# Fitting a minibinder to HexR

How does a small protein cover a greasy surface that is fringed with charges? That was the problem posed by this site on HexR, a DNA-binding transcriptional regulator from Enterobacteriaceae. Methionine, leucine and tryptophan lay alongside glutamate and lysine, whose charges are costly to bury without a partner.

The target sequence: MNMLEKVQSQLEHLSKSERKVADVILAAPGRSIHLSIAMLAQEAKVSEPTVNRFCRSMNTRGFPDFKLHLAQSLANGTHMLIAMWMKMTALRPIQEKSSNPPWPVSTMFASRWINRPSTAR

The starting 93-residue minibinder: SAQRRFYNLAERLFMTLARLLFRGPNPSRRDIREARRLLLQIRRVIRRTRSRRLRARIIDVMRPFKRAVESIARSNPGNPEVQELLRIMRQIV

Computed backbone of the complex, before any changes:
């Protein structure tokens, strides 16, 4: 179970304050890995000790450890995209062959696609 | 042809699953419904494909798509529409 899945699965077991932390992370996981503990606490409207309690509830040693596991979850999403793309394009019909996909390939292979607005075309 | 029809559906499913993966536990209901529609159409294409070689290749392509649906389902355990995607995918792979 990756860290994103763990956070979602534990929502009902978190305190009201800890759930505020979880909600910020679940709304924007890619952005959250770039936040300091102080900025996450401010954004969630909780104290820094509350953020640390949240991290321990996720069975991590603190916020830096939690961020490492969260970043690993995001990297796995990129791996799934690459695997789907590679298999799919191997079956592309010759008469419909295209030198480029309909979306930017560099965006899909970069971990930063998670940080893009959901309205991107 | 079955190969062309599958490819067009798979490309659309790829984009839809990419968006669902990105949103994690906060999926778009429109994208859930689109993924369901595409999976059902792909299942129909597979069932109508008589070439055993082509059918096997199509199923092989779908294996990483199944892993993506499993990940989406793990992120959304209380969402029956998402769990339905996994049920349909298991009928394909």

Every structure and change in binding described here was predicted, not measured. In each trial, a script mutated the best design so far, which we will call the template. Mutated residues always belong to the binder, and the residues they touch belong to the target.

## Helix 1 and the hydrophobic patch

Trial 1 combined E11W, F14Y and F65L. E11 had grazed target M88, F14 had nestled among L81, M84, W85, M88 and W103, and F65, on helix 3, had covered M84 and M88. The variant ranked lower and could not be placed reliably. Reshaping this patch from both helices may have spoiled the fit.

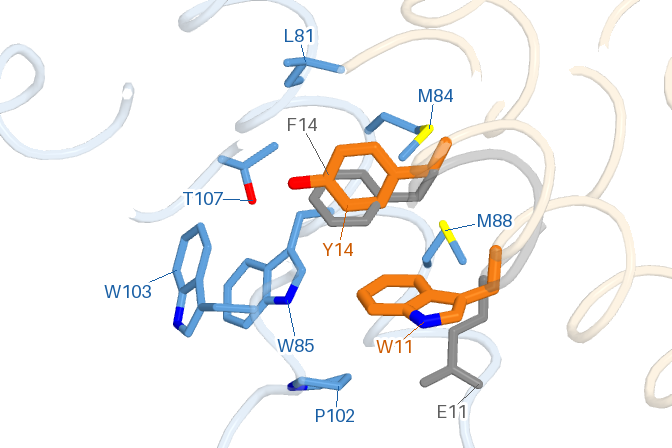
F14Y and E11W near target M84, W85 and M88, with old side chains gray, new ones orange and target residues blue. These views use one predicted model apiece and draw its polar contacts as dashes; some don't hold up in repeat predictions, and the text doesn't count them.

Trial 2 made Q3R, N8Y and the loop mutation R23G. Q3 had rested on target L91 and hydrogen-bonded to its backbone, while N8 and R23 had no lasting partners. The modelled interaction got stronger, and this became the template. R3 kept the hydrogen bond, and Y8 lay against target E96 and hydrogen-bonded to it. G23 stayed free, but neighbouring binder F22 gained target G77 and L81. Tyrosine's longer reach and a more pliable loop could both have contributed.

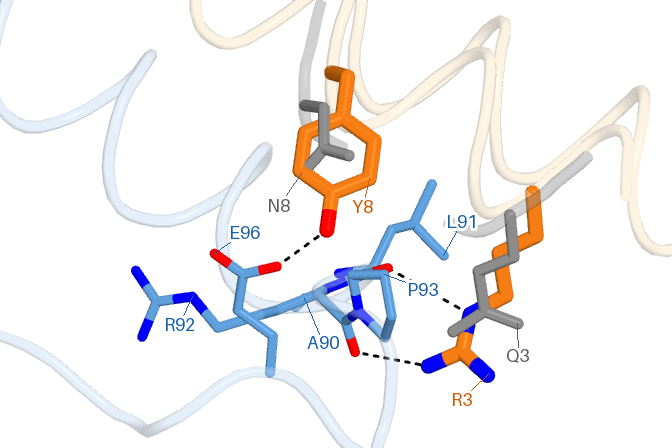
Q3R and N8Y near target L91, R92 and E96.

Trial 3 tried E11R, F14Y and R19G. E11 had brushed target M88, F14 had occupied the hydrophobic patch, and R19 had no steady contact. The ranking was essentially unchanged, so the template stayed. R11 packed on M88 and formed a salt bridge with E96, while Y14 kept most of its partners but lost P102. Gains and losses may have cancelled.

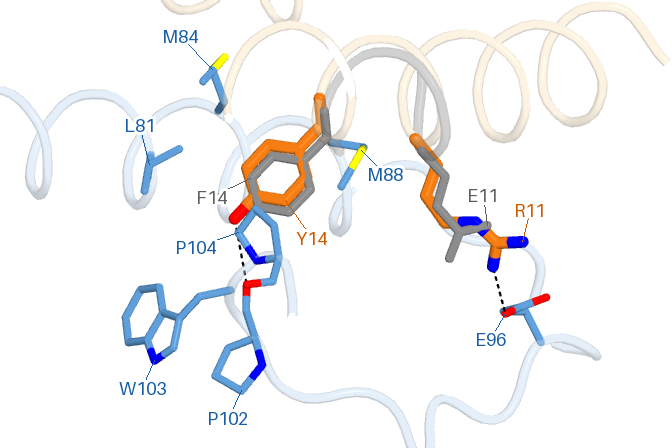
F14Y and E11R near target M84, M88, E96 and W103.

## The loop and the flanking helices

Trial 4 introduced G23Q, P25T and R74H. G23 had been unpartnered, P25 had touched target L26 and made a backbone hydrogen bond to Q8, and R74 had formed a salt bridge with E5. This design was expected to be a far weaker binder, and its pose was uncertain. Mostly neutral histidine would probably pair poorly with E5, and the loop may also have changed shape.

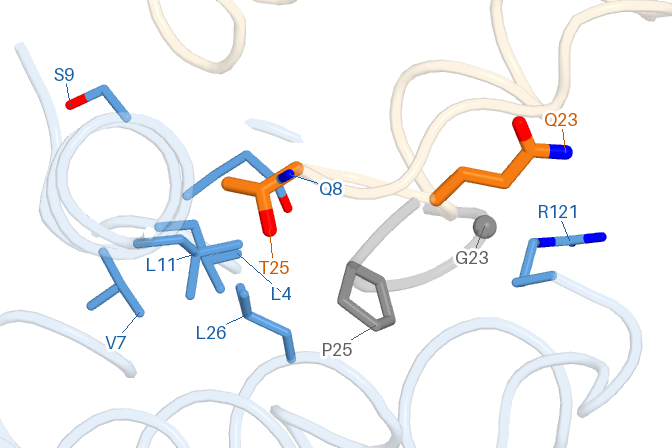
P25T and G23Q overlaid on the template's pose, near target Q8 and L26.

In trial 5 came R3F, G24N and P64L. R3 had hydrogen-bonded to the backbone of target L91, G24 had skimmed Q8 and L26, and P64 had sat against A83, M84 and K87. The variant ranked far lower, with no dependable pose. Phenylalanine's side chain cannot make that hydrogen bond, which was one possible cost.

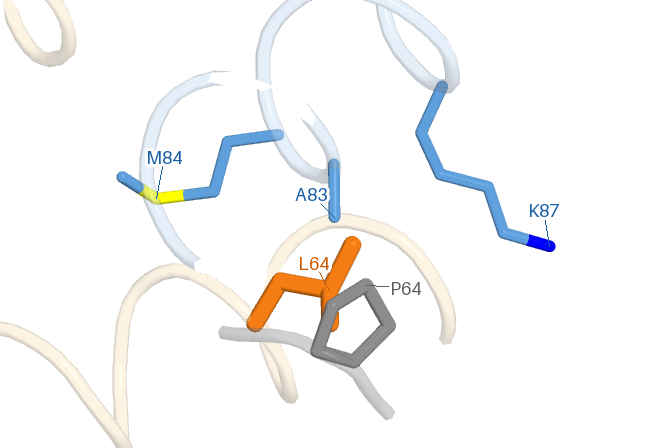
P64L beside target A83, M84 and K87.

Trial 6 was a single reversal, G23R, at a position without steady target contact. The modelled interaction got weaker, and the binder's placement became unclear. Here we can credit glycine itself, perhaps because it lets the loop adopt backbone angles that other residues resist.

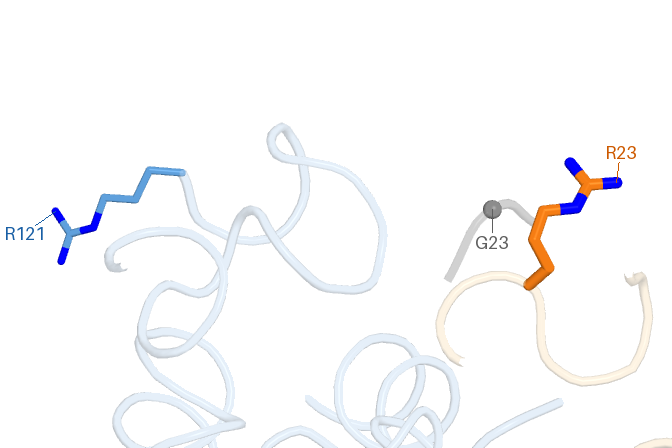
G23R with target R121.

Trial 7 brought together R3E, G24I and S75N. R3 had bonded to the backbone of target L91, G24 had grazed Q8 and L26, and S75 had touched Q8 and shared a backbone hydrogen bond with S9. The ranking fell steeply, and no reliable pose emerged. Glutamate cannot donate a hydrogen bond as arginine does, and branched isoleucine may have strained the loop.

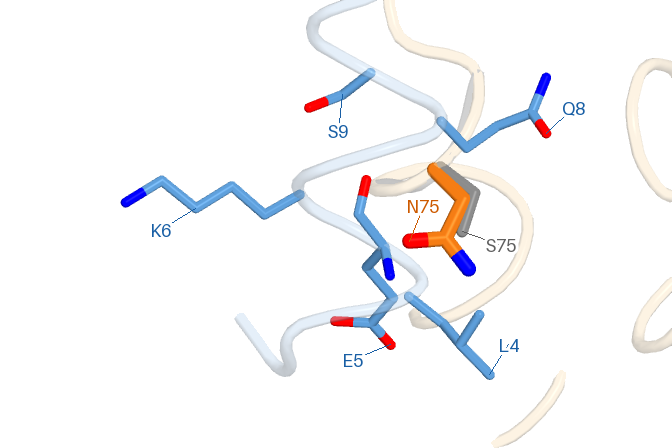
S75N overlaid on the template's pose, near target Q8 and S9.

## The rim from target K87 to E96

Trial 8 made R3D, R4L and R57L. R3 had held the backbone of target L91, R4 had lain on P93, and R57 had only brushed A90 and L91. A weaker binder was predicted. L57 packed on L91, but D3 and L4 had no steady partners, and binder Y8 lost E96. The start of helix 1 had apparently loosened.

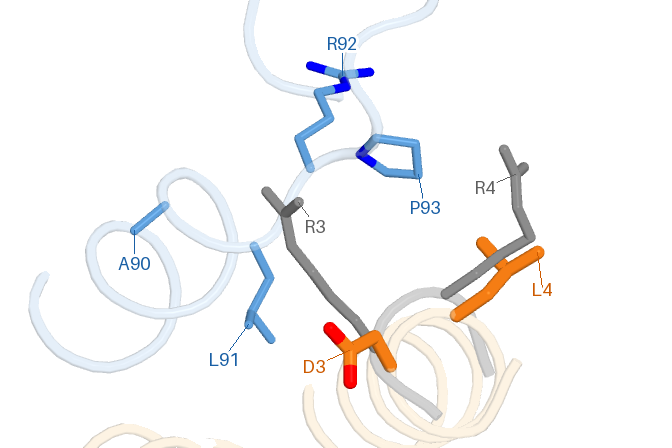
R3D and R4L near target L91, R92 and P93.

Trial 9 combined E11K, I58M and P64Q. E11 and I58 had lightly touched target M88 and L91, respectively, and P64 had contacted A83, M84 and K87. The design ranked higher and became the template. K11 packed on M88 and formed a salt bridge with E96, while M58 and Q64 kept their predecessors' contacts. Reversing the charge near E96 plausibly helped, although R11 had made the same bridge in trial 3 without a net gain. Removing a proline may also have steadied helix 3.

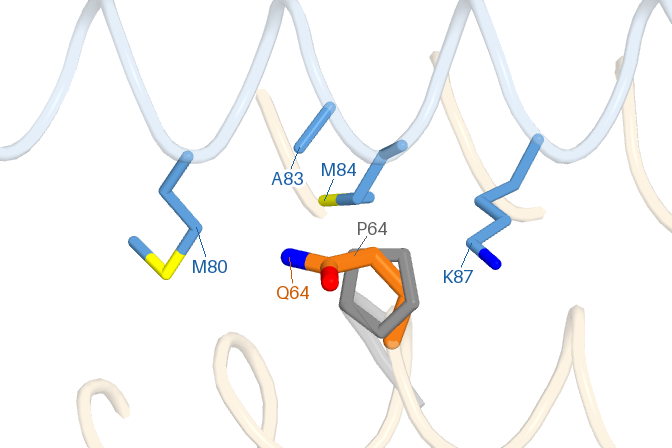
P64Q beside target M80, A83, M84 and K87.

## Along the face of helix 1

Trial 10 tested R3M, F14Y and G23L. R3 had bonded to the backbone of target L91 and R92, F14 had filled the patch around W85, and G23 had skimmed I114 and N115. The modelled interaction got much weaker. M3 touched L91 without hydrogen bonds, Y14 traded P102 and W103 for M88, and L23 met W103. Binder F22 also lost target L4 and I114, suggesting a rearrangement near the loop.

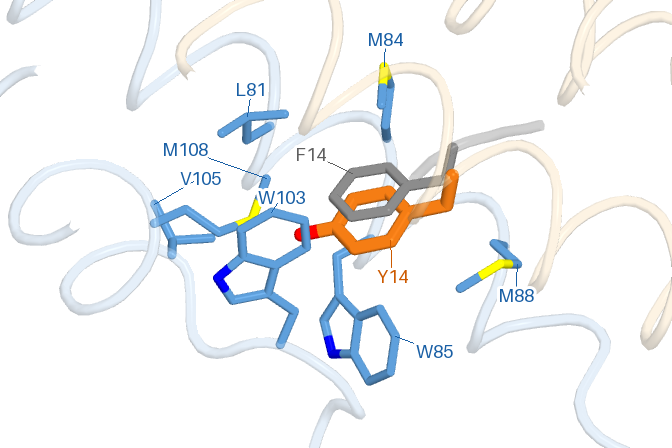
F14Y among target L81, M84, W85 and M88.

Trial 11 made F6H, Y8A and L21E. F6 had leaned on target L91, Y8 had bonded to E96, and L21 had covered M80. This variant ranked far lower, and its pose was unresolved. Losing tyrosine's hydroxyl and setting polar groups against greasy partners were both likely penalties.

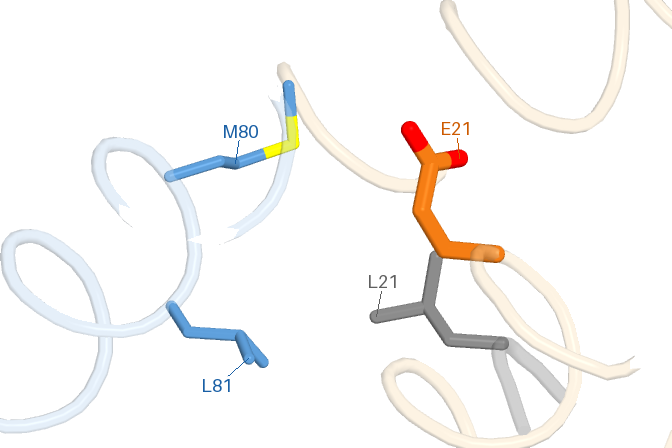
L21E beside target M80 and L81.

Trial 12 introduced F14W, M15Y and R57P. F14 had sat in its patch, M15 had touched target P102 and W113, and R57 had contacted L91 and bonded to the backbone of A90. Expected binding was much weaker. Yet W14 kept its partners and added a hydrogen bond to the backbone of L81. Y15 exchanged W113 for W85, P57 retained only L91, and binder D60 lost its salt bridge to target K87. Proline may have distorted helix 3.

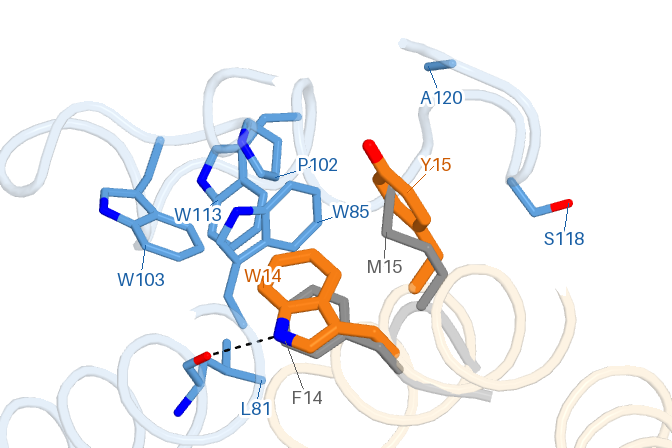
F14W and M15Y near target L81, W85, P102 and W113.

## From the loop across both helices

Trial 13 changed one loop residue, P27N, where proline had just grazed target Q8. The design ranked higher and was carried forward as the template. N27 made no steady contact, and binder K11 lost its salt bridge with target E96, so the contacts did not explain the gain.

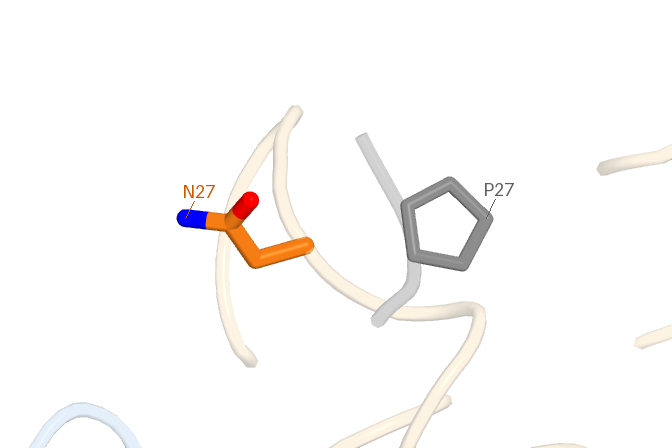
P27N, with the old binder overlaid on the new pose and no target residue close enough to draw.

Trial 14 tried R3L, V61H and F65W. R3 had bonded to the backbone of target L91 and R92, V61 had touched K87 and M88, and F65 had covered M84 and M88. The modelled interaction weakened sharply, leaving no trustworthy pose. Lost hydrogen bonds and crowding around M88 were plausible causes.

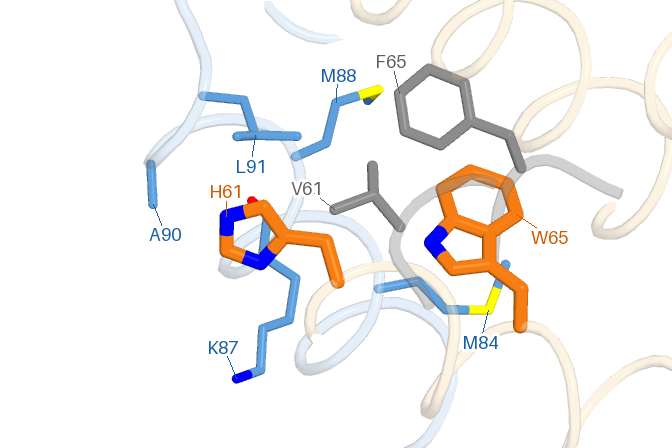
V61H and F65W near target M84, K87 and M88.

In trial 15, the mutations were K11I, M58F and R74Y. K11 had rested on target M88, M58 had brushed L91, and R74 had touched M1 and paired with E5. The result ranked far lower and could not be positioned with confidence. As in trial 4, removing the positive charge facing E5 may have mattered.

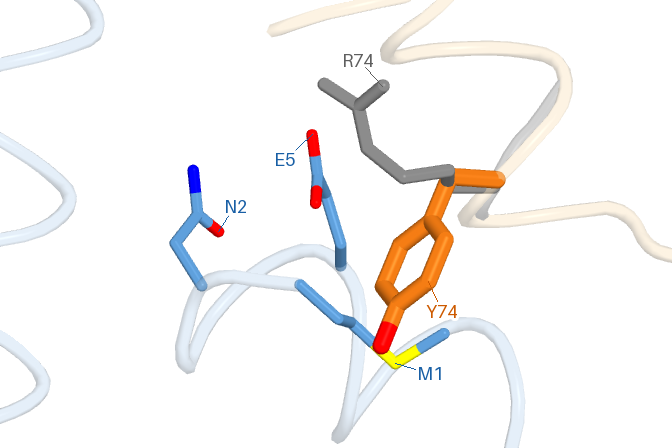
R74Y overlaid on the template's pose, near target M1 and E5.

Trial 16 combined K11R, A18L and D60P. K11 had contacted target M88, A18 had met I114, and D60 had formed a salt bridge with K87. A much weaker binder was expected, with an uncertain pose. Since trial 3 had tolerated R11, suspicion fell more on the bulk at position 18 and on a helical proline replacing a charged partner.

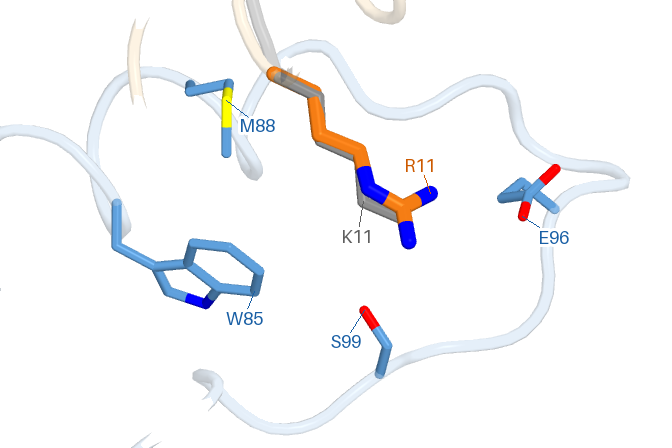
K11R overlaid on the template's pose, near target M88 and E96.

Trial 17 made R4K, F14Y and A68L. R4 had touched target P93, F14 had lain among L81, M84, W85, P102 and W103, and A68 had faced M84. The variant ranked far lower, without a reliable pose. A larger leucine and an added hydroxyl may have crowded M84, though the effects could not be separated.

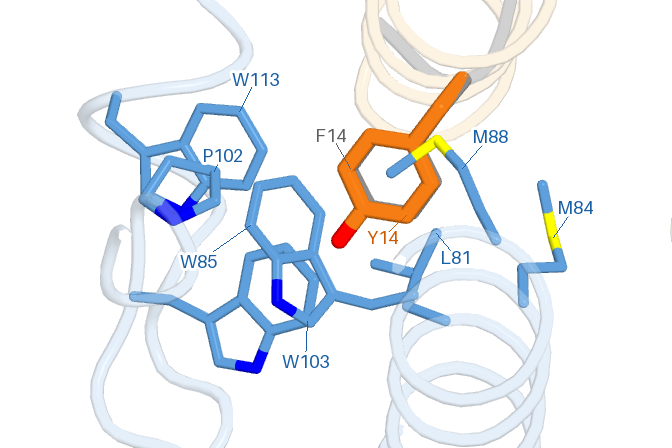
F14Y overlaid on the template's pose, near target L81, M84, W85 and W103.

## The whole interface

The best design came from trial 13. It carried Q3R, N8Y, E11K, R23G, P27N, I58M and P64Q, ranked far higher than the start, and had a confidently predicted interface.

Its sequence: SARRRFYYLAKRLFMTLARLLFGGPNNSRRDIREARRLLLQIRRVIRRTRSRRLRARMIDVMRQFKRAVESIARSNPGNPEVQELLRIMRQIV

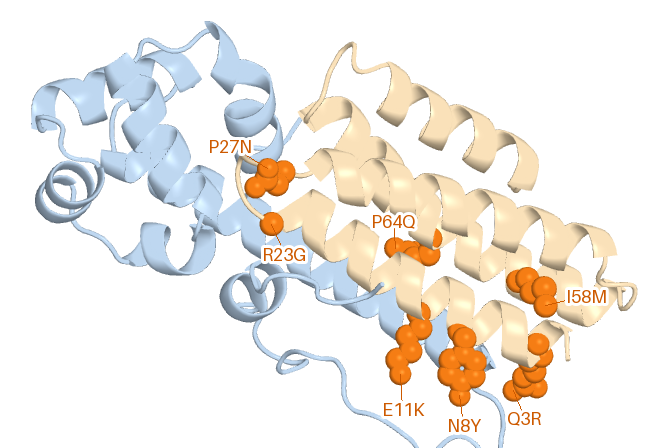
The final complex, with the target pale blue, the binder pale orange and side chains that differ from the start as orange spheres.

So what did this target want? The predictions favored a nonpolar centre, with binder F14 against target L81, M84, W85 and W103, and binder V61, F65 and a small A68 over target M84 or M88. Binder F6, Y7, L21 and F22 extended that cover.

Around it, they favored long polar side chains: binder R3 reaching the backbone of target L91 and R92, Y8 bonding to target E96, and K11 lying along target M88. The best design also kept opposite charges paired, binder D60 with target K87 and binder R74 with target E5. In the binder's loop, glycine was preferred to arginine at position 23, and asparagine to proline at 27, the only preferences isolated by single mutations.

The predictions argued against new prolines in helix 3, extra bulk or polar groups on the nonpolar face, and loss of the rim's hydrogen bonds and these charge pairs. Those changes came in combination, so each warning remains an inference.